The target was a DinB family protein from a Thorarchaeota archaeon.

Target sequence: MVTIASVLLDGFTHEAKQVRVVIEATQGVDPKFQAKQGMRTLVQLSNHLAQSPQMDLAVLLGEIAKPEQAQAMEKKLNRDSLPDILKVFDQGVDSVSKYVKKLTDKEILDPKVKPFYEQGPPKRWVDYLQELTTHMAMHKMQLWMYLKLAGKQVDMMTYYGVKH

Starting nanobody (VHH), numbered sequentially along the chain: QVQLVESGGGVVQAGGSLRLSCAASGSNYVIISMAWYRQAPGNVRRLVAAITSLFDLINYEDSVRGRFTISRDNAENTVSLQMNSLKPEDTAIYYCNVRHRKKLGYLQENSWGQGTQVTVSS

Predicted structure:
Amino acid sequence: MVTIASVLLDGFTHEAKQVRVVIEATQGVDPKFQAKQGMRTLVQLSNHLAQSPQMDLAVLLGEIAKPEQAQAMEKKLNRDSLPDILKVFDQGVDSVSKYVKKLTDKEILDPKVKPFYEQGPPKRWVDYLQELTTHMAMHKMQLWMYLKLAGKQVDMMTYYGVKH
Amino acid sequence: QVQLVESGGGVVQAGGSLRLSCAASGSNYVIISMAWYRQAPGNVRRLVAAITSLFDLINYEDSVRGRFTISRDNAENTVSLQMNSLKPEDTAIYYCNVRHRKKLGYLQENSWGQGTQVTVSS
């Protein structure tokens, strides 16, 4: 039976597969590359993107309840090598998938989610779960642009998760 | 309702070790974090260590960092505090805490154990 959770999760896992290919494409590129002074380095952006599934879920669950806890989790999850960055990403995708899979339509539509940055009343899981996918997609595009600017041979096939 | 069962307190010489344990039980709740707090005579109850349920995010009070280790068992909803290199200043009543919410609701609540005495003699 098709559930709201299954539809959202299909979109999320589809995007995650494409994200993974773009993260893999950082192989051999200068980890200190910055698109402009004051922006993240390539390795910082790769880590940020790889961490985002876990970080977003932890904030929505209330496990991160203030900015200092988010900074602490970021430090815990930072990695120096591509294989380790991919492992963090895969673990985060798995955690989101397992959690979302268990949500019933009633739970997803119940206004019970209030991340620490939300100033208004609590919202529904359905209101935030799409943002996990768009957050990855936004940073996927940012990372793909970094690779282009750094001279890596990537194209729109890479962006959509096709290895050559 | 979340119900907590604590164990492991006692009297120990300075430099010694103790292990506290706390098991959470009940239904219709989602655990967000498990923690140990302590209260010395004449003081407020203060956080010692906390660990979150899904991602194992750990926070320690500065005075115990490197000496105490919090851990949990997902399958048993059990939190433990390994306390090494104990000092007389660690003497306090230690309380297990669970931050949780009902499955169908947003209000977060705290449940507390009855407390267990840890006494570190010089």

All structures and changes in binding were predicted by computation, and none was confirmed by measurement.

Step 1 changed binder phenylalanine 55 to lysine, in CDR2. The starting design had no reliable placement on the target, so Phe55 had no assignable contacts. Introducing lysine gave a decline in predicted binding. The variant could not be placed either, which left no structural explanation. The starting design remained the baseline.

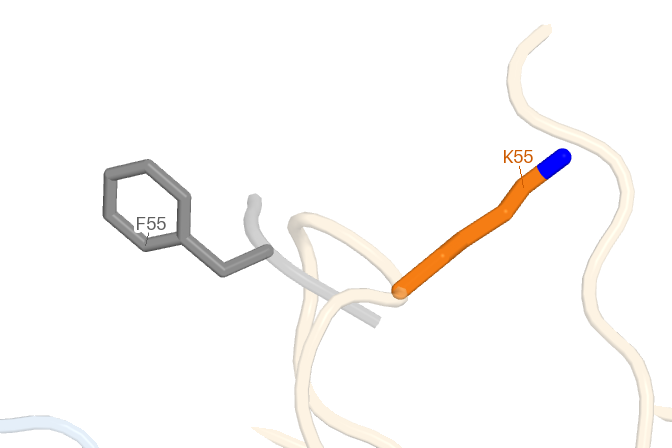
Phenylalanine 55 to lysine, with the old binder laid onto the new pose, the old side chain gray and the new orange; target residues, otherwise blue, are too distant to appear. The close-ups each come from a single predicted structure, whose polar contacts are dashed; the text counts only contacts that most of the models share.

Step 2 changed leucine 54 to lysine, also in CDR2, where Leu54 likewise had no assignable partners. Our calculations indicated that the substitution favored complex formation. The binder now took a defined pose, with Lys54 against target Leu61 and a backbone hydrogen bond to target Glu63. Lysine may have suited the spot because its long hydrocarbon stem can cover a leucine while its charged tip stays in water. This design became the baseline.

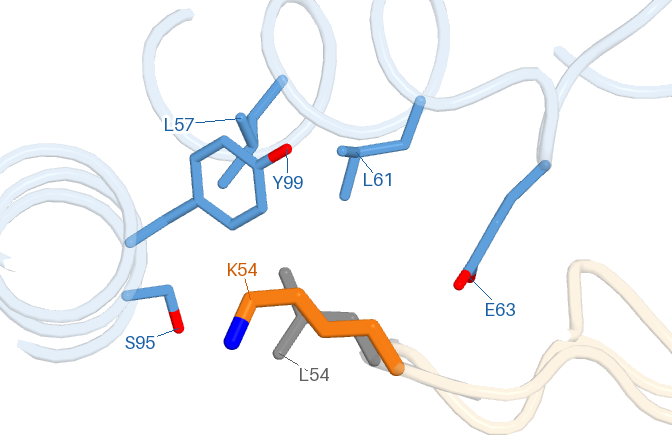
Leucine 54 to lysine, with target Leu57, Leu61, Glu63, Ser95 and Tyr99.

Step 3 changed binder leucine 57 to phenylalanine. This CDR2 leucine rested against target Glu63, Ile64 and Met73. With phenylalanine in place, the binder was predicted to underperform the baseline by a wide margin. No dependable pose remained, possibly because a rigid aromatic ring was too large for the space. Leucine was kept.

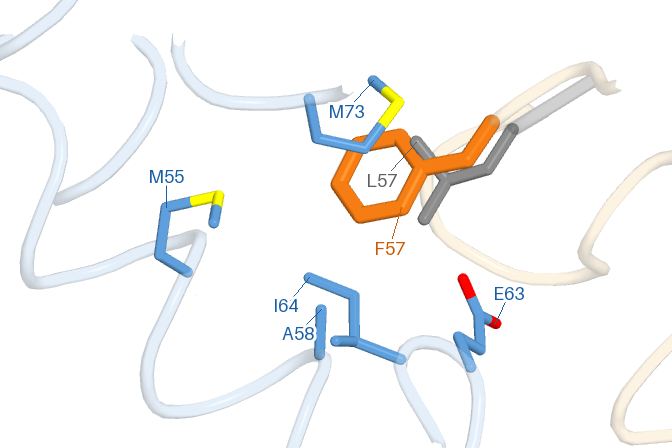
Leucine 57 to phenylalanine, with target Met55, Ala58, Glu63, Ile64 and Met73.

Step 4 changed tyrosine 106 to arginine in CDR3, where Tyr106 lay against target Lys112 and Pro122. The predicted outcome was a large loss of affinity. The variant could not be placed with confidence. Arginine probably lacked the ring's fit against the proline, and it may have been repelled by the lysine. The baseline stood.

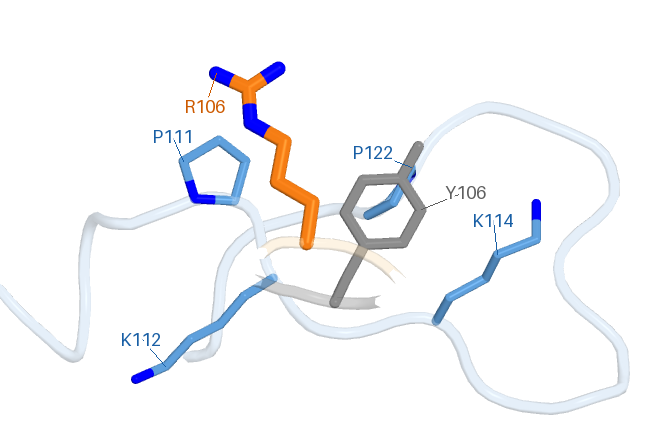
Tyrosine 106 to arginine, with target Pro111, Lys112, Lys114 and Pro122.

Step 5 changed arginine 101 to tyrosine. In CDR3, Arg101 sat close to target Lys112, another positive charge. Introducing tyrosine brought a steep decline in predicted binding. Although the substitution removed an apparent repulsion, the pose became uncertain, a result the contacts did not explain. Arg101 was retained.

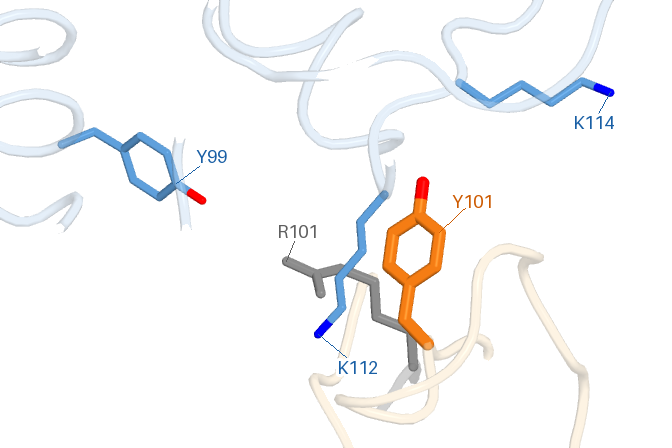
Arginine 101 to tyrosine, with target Tyr99, Lys112 and Lys114.

Step 6 changed binder leucine 57 to isoleucine, at the position touching target Glu63, Ile64 and Met73. The calculations indicated that this favored complex formation. Ile57 kept those partners and added target Gln69, while binder Phe55 and Asp56 gained backbone hydrogen bonds to target Lys76. Phe55 lost contact with target Ser95, and binder Arg101 was no longer close to target Lys112. Branching nearer the backbone may have seated CDR2 better without adding bulk. Ile57 joined Lys54 in the baseline.

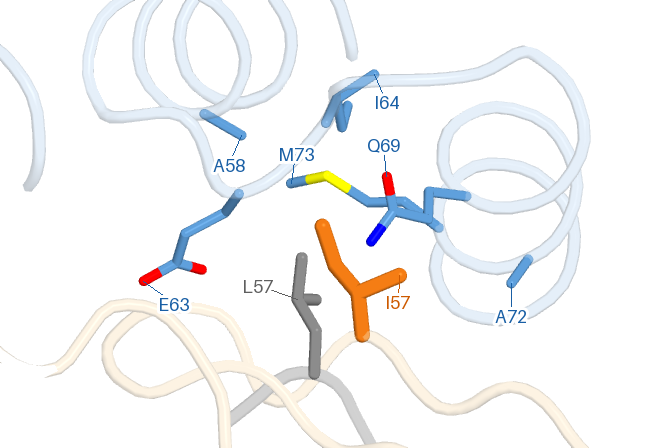
Leucine 57 to isoleucine, with target Glu63, Ile64, Gln69 and Met73 among its neighbors.

Step 7 changed asparagine 59 to arginine. In CDR2, Asn59 formed a hydrogen bond to the backbone of target Glu68, in a helix. With arginine in place, the modelled binder fell far short of the baseline. It had no reliable pose, and arginine was probably too long to reproduce the short amide's bond. The substitution was dropped.

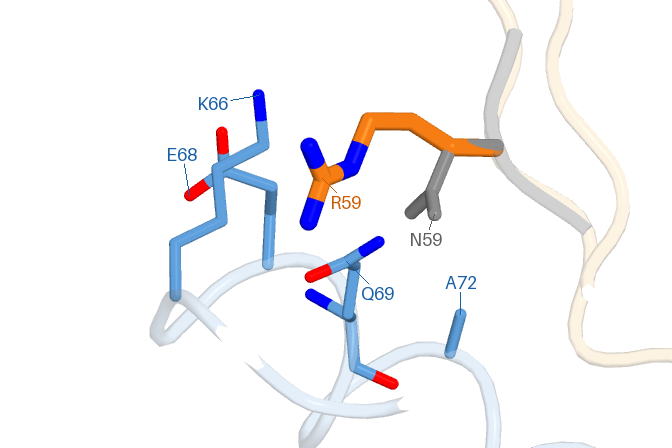
Asparagine 59 to arginine, with the variant laid onto the earlier pose beside target Lys66, Glu68, Gln69 and Ala72.

Step 8 changed aspartate 56 to tyrosine in CDR2, where Asp56 made a backbone hydrogen bond to target Lys76. The prediction was a large loss of affinity. The binder no longer settled in a clear position. Tyrosine could in principle make the same backbone bond, so aspartate may have mattered for the loop's shape or for its negative charge near the lysine. Asp56 stayed.

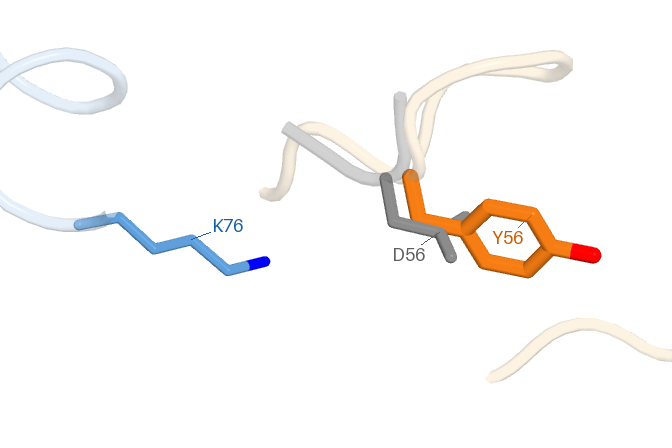
Aspartate 56 to tyrosine, with target Lys76.

Step 9 changed tyrosine 106 to leucine. In the current baseline, this CDR3 ring contacted target Lys112, Lys114 and Pro122. Introducing leucine produced a sharp decline in computed binding. No trustworthy pose emerged, suggesting that hydrophobicity alone could not replace a broad, flat ring against the proline and lysine stems. Tyrosine was kept.

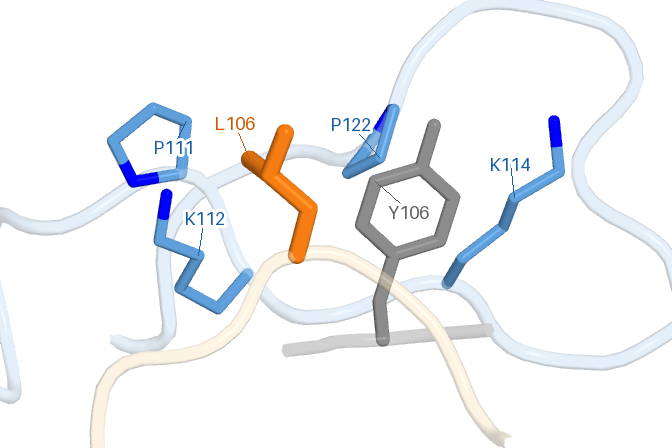
Tyrosine 106 to leucine, with target Pro111, Lys112, Lys114 and Pro122.

Step 10 changed asparagine 59 to tyrosine, replacing the residue bonded to the backbone of target Glu68. Our calculations indicated that this disfavored complex formation, though less severely than arginine had. The pose was again uncertain. Both results fitted a need for a compact polar side chain near the target backbone, and Asn59 remained.

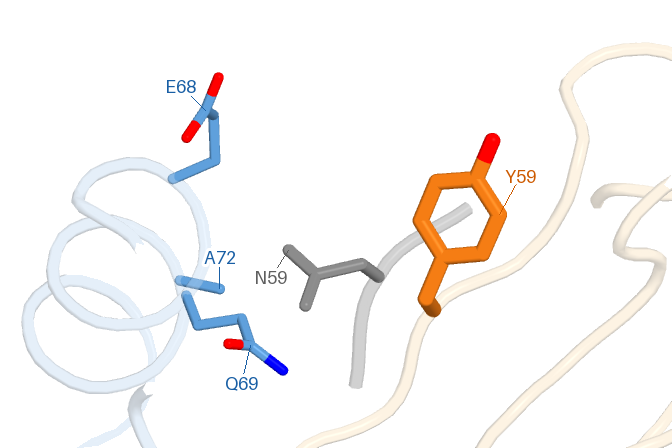
Asparagine 59 to tyrosine, with target Glu68, Gln69 and Ala72.

Step 11 changed asparagine 110 to aspartate, at a CDR3 position with no persistent target contact. With aspartate in place, the binder was predicted to underperform the baseline. Asp110 had no lasting partner either, so the contacts did not account for the cost of the added charge. The baseline was unchanged.

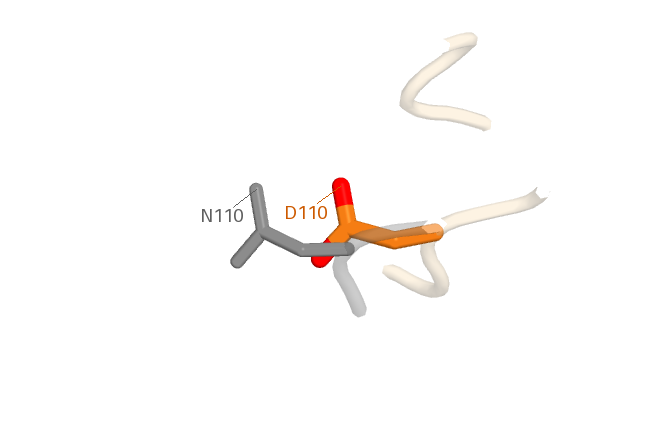
Asparagine 110 to aspartate, with no target residue near enough to be drawn.

Step 12 changed phenylalanine 55 to valine. Binder Phe55 nestled among target Gln54, Leu57, Ala58 and Met73, with backbone hydrogen bonds to target Glu63 and Lys76. The predicted outcome was a large loss of affinity. The variant had no dependable placement, probably because valine was too small to span this largely nonpolar helical surface. Phe55 was retained.

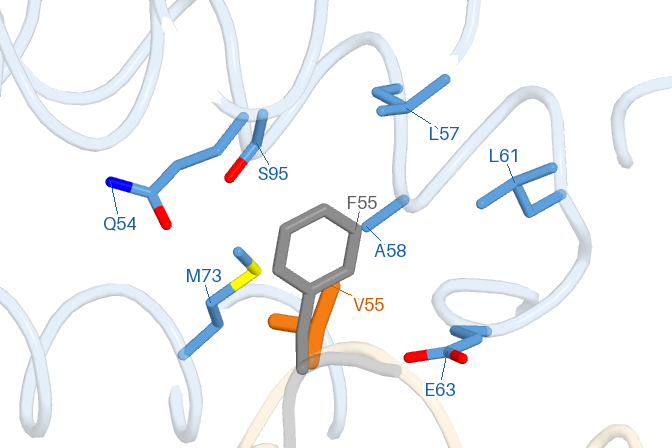
Phenylalanine 55 to valine, with the variant laid onto the earlier pose near target Gln54, Leu57, Ala58 and Met73.

Step 13 changed leucine 104 to serine in CDR3, where Leu104 only grazed target Lys112. Introducing serine gave a large improvement in predicted binding. Ser104 made no consistent contact with the target, so direct interactions did not explain the gain. A small polar residue may have suited an exposed part of the loop better than a hydrophobic one with little to bury against. Ser104 was carried forward with Lys54 and Ile57.

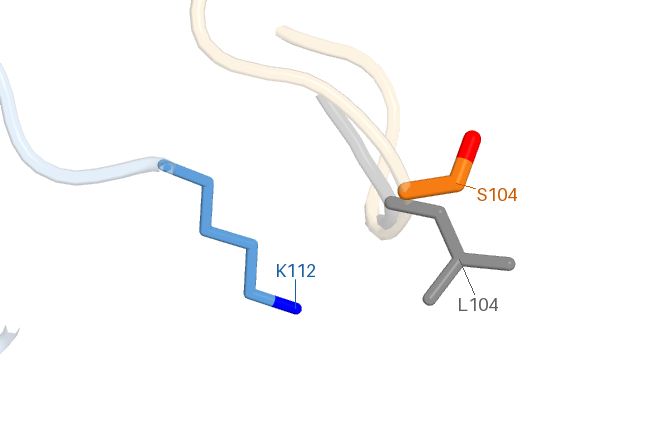
Leucine 104 to serine, with target Lys112.

Step 14 changed binder isoleucine 57 to valine. Ile57 touched target Glu63, Ile64, Gln69 and Met73. The calculations indicated that the substitution strongly disfavored complex formation. Val57 reached only Met73, and binder Asn59 lost its bond to the backbone of target Glu68. Valine shares isoleucine's branching but has one carbon fewer, so reach appeared to matter as well as shape. Ile57 stayed.

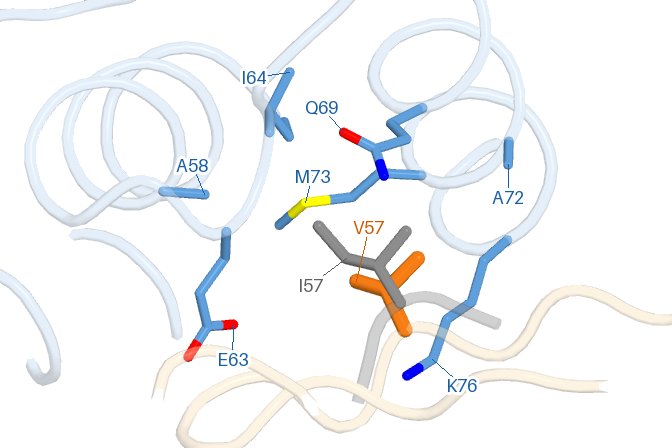
Isoleucine 57 to valine, with target residues including Glu63, Ile64, Gln69 and Met73.

Step 15 changed isoleucine 58 to leucine in CDR2, where Ile58 made only glancing contact with target Ala72. With leucine in place, the modelled binder performed far below the baseline. Leu58 still brushed Ala72, but the hydrogen bonds from binder Asp56 to target Lys76 and from binder Asn59 to target Glu68 disappeared. Ile58, which was kept, may have held its neighbors in position for bonding.

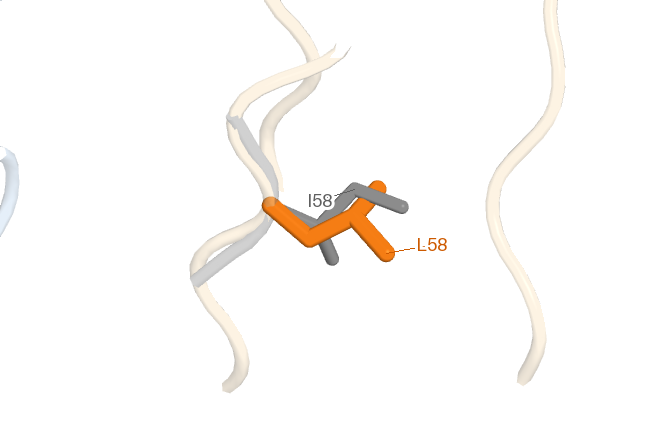
Isoleucine 58 to leucine, with no target residue close enough to be shown.

Step 16 changed phenylalanine 55 to histidine. In this baseline, Phe55 contacted target Gln54, Leu57, Ala58, Met73 and once again Ser95, and kept its backbone bonds to target Glu63 and Lys76. The prediction was a large loss of affinity. No clear pose survived, suggesting that a smaller, more polar ring could not stand in for phenylalanine on this surface. The baseline stood.

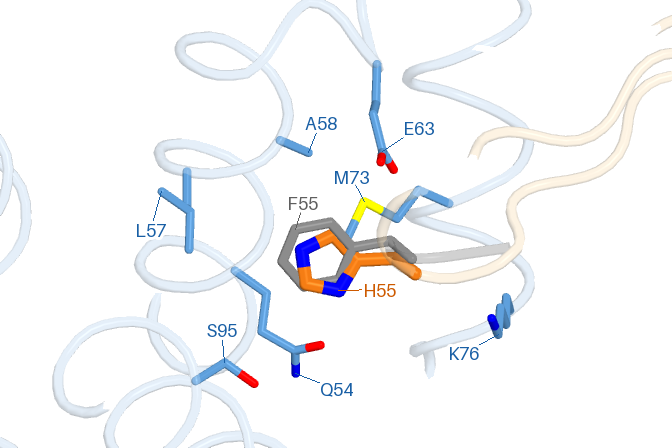
Phenylalanine 55 to histidine, with the variant laid onto the earlier pose near target Gln54, Leu57, Ala58, Met73 and Ser95.

Step 17 changed tyrosine 106 to phenylalanine, removing the hydroxyl from the ring that met target Lys112, Lys114 and Pro122. Introducing phenylalanine led to a decline in predicted binding, milder than with arginine or leucine. Phe106 kept the same partners. The ring therefore seemed to supply the packing, while the hydroxyl added something the contacts did not reveal. Tyr106 was retained.

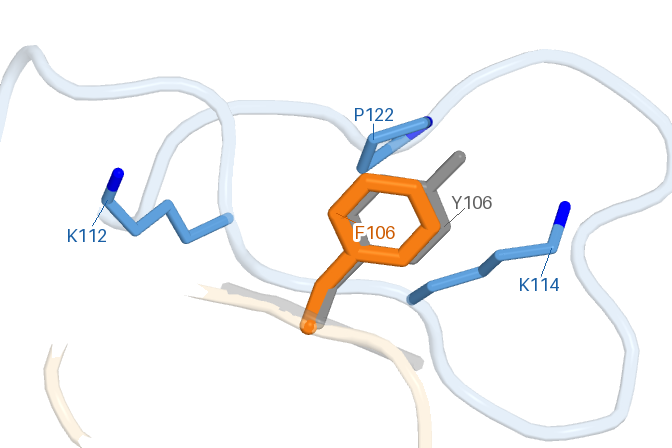
Tyrosine 106 to phenylalanine, with target Lys112, Lys114 and Pro122.

Step 18 changed threonine 52 to glycine. In CDR2, Thr52 both lay against target Glu63 and formed a hydrogen bond with it. Our calculations indicated that glycine strongly disfavored complex formation. The binder lost its defined pose, plausibly because glycine offered no side chain to the glutamate and also loosened the loop. Thr52 was kept.

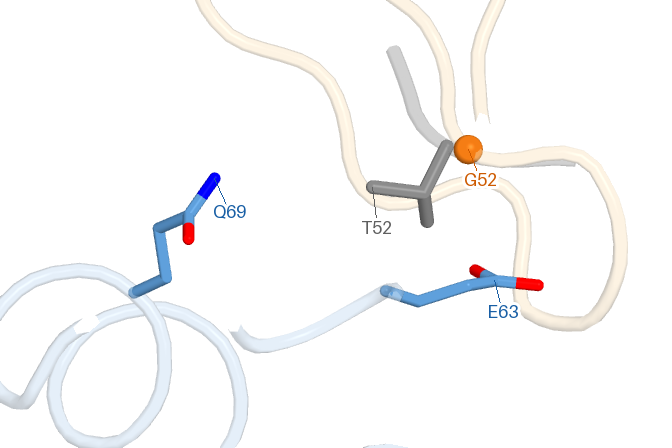
Threonine 52 to glycine, with target Glu63 and Gln69.

The best design was the baseline from step 13, carrying leucine 54 to lysine, leucine 57 to isoleucine and leucine 104 to serine. It was predicted to bind far better than the starting nanobody, although confidence in its modelled interface was only moderate.

Final sequence: QVQLVESGGGVVQAGGSLRLSCAASGSNYVIISMAWYRQAPGNVRRLVAAITSKFDIINYEDSVRGRFTISRDNAENTVSLQMNSLKPEDTAIYYCNVRHRKKSGYLQENSWGQGTQVTVSS

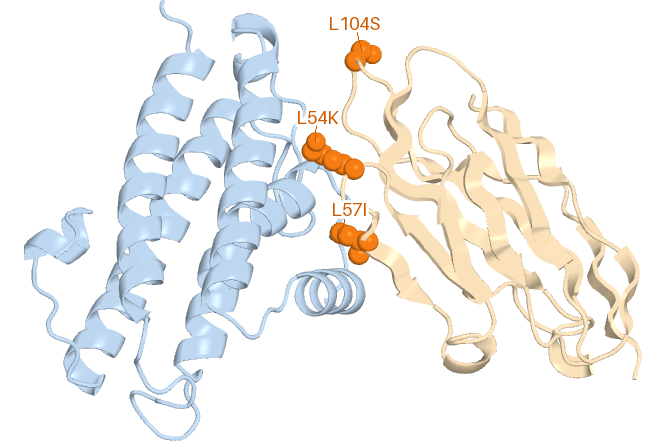
The whole final complex, with the target pale blue, the binder pale orange and the side chains that differ from the start as orange spheres.

The predictions favored a binder anchored by CDR2 on the target's Gly62 to Ile64 loop and the neighboring helices. Target Glu63 was the polar center, forming hydrogen bonds with binder Thr52 and the backbone of Ser53, Lys54 and Phe55. Binder Ile32 in CDR1 rested on the same loop, and binder Arg99 in CDR3 bonded to the backbone of target Gly62, though neither was varied.

Along CDR2, the preferred side chains were a small hydrogen-bonding threonine at 52, lysine over leucine at 54, a large nonpolar ring at 55, aspartate at 56 and a compact amide at 59. Position 57 called for a closely fitted aliphatic residue, with isoleucine ahead of leucine, and isoleucine was also favored at 58, apparently as support. In CDR3, the predictions favored an aromatic ring at 106, preferably tyrosine, against target Lys112, Lys114 and Pro122, and a small polar serine over leucine at 104.

The changes to avoid, by these predictions, were glycine at 52, smaller or more polar residues at 55, added bulk at 56, 57 or 59, a shorter side chain at 57, and loss of the ring at 106. Sparse or seemingly unfavorable contacts did not make a binder position free to change, since the substitutions tried at Ile58, Arg101 and Asn110 all lowered predicted binding.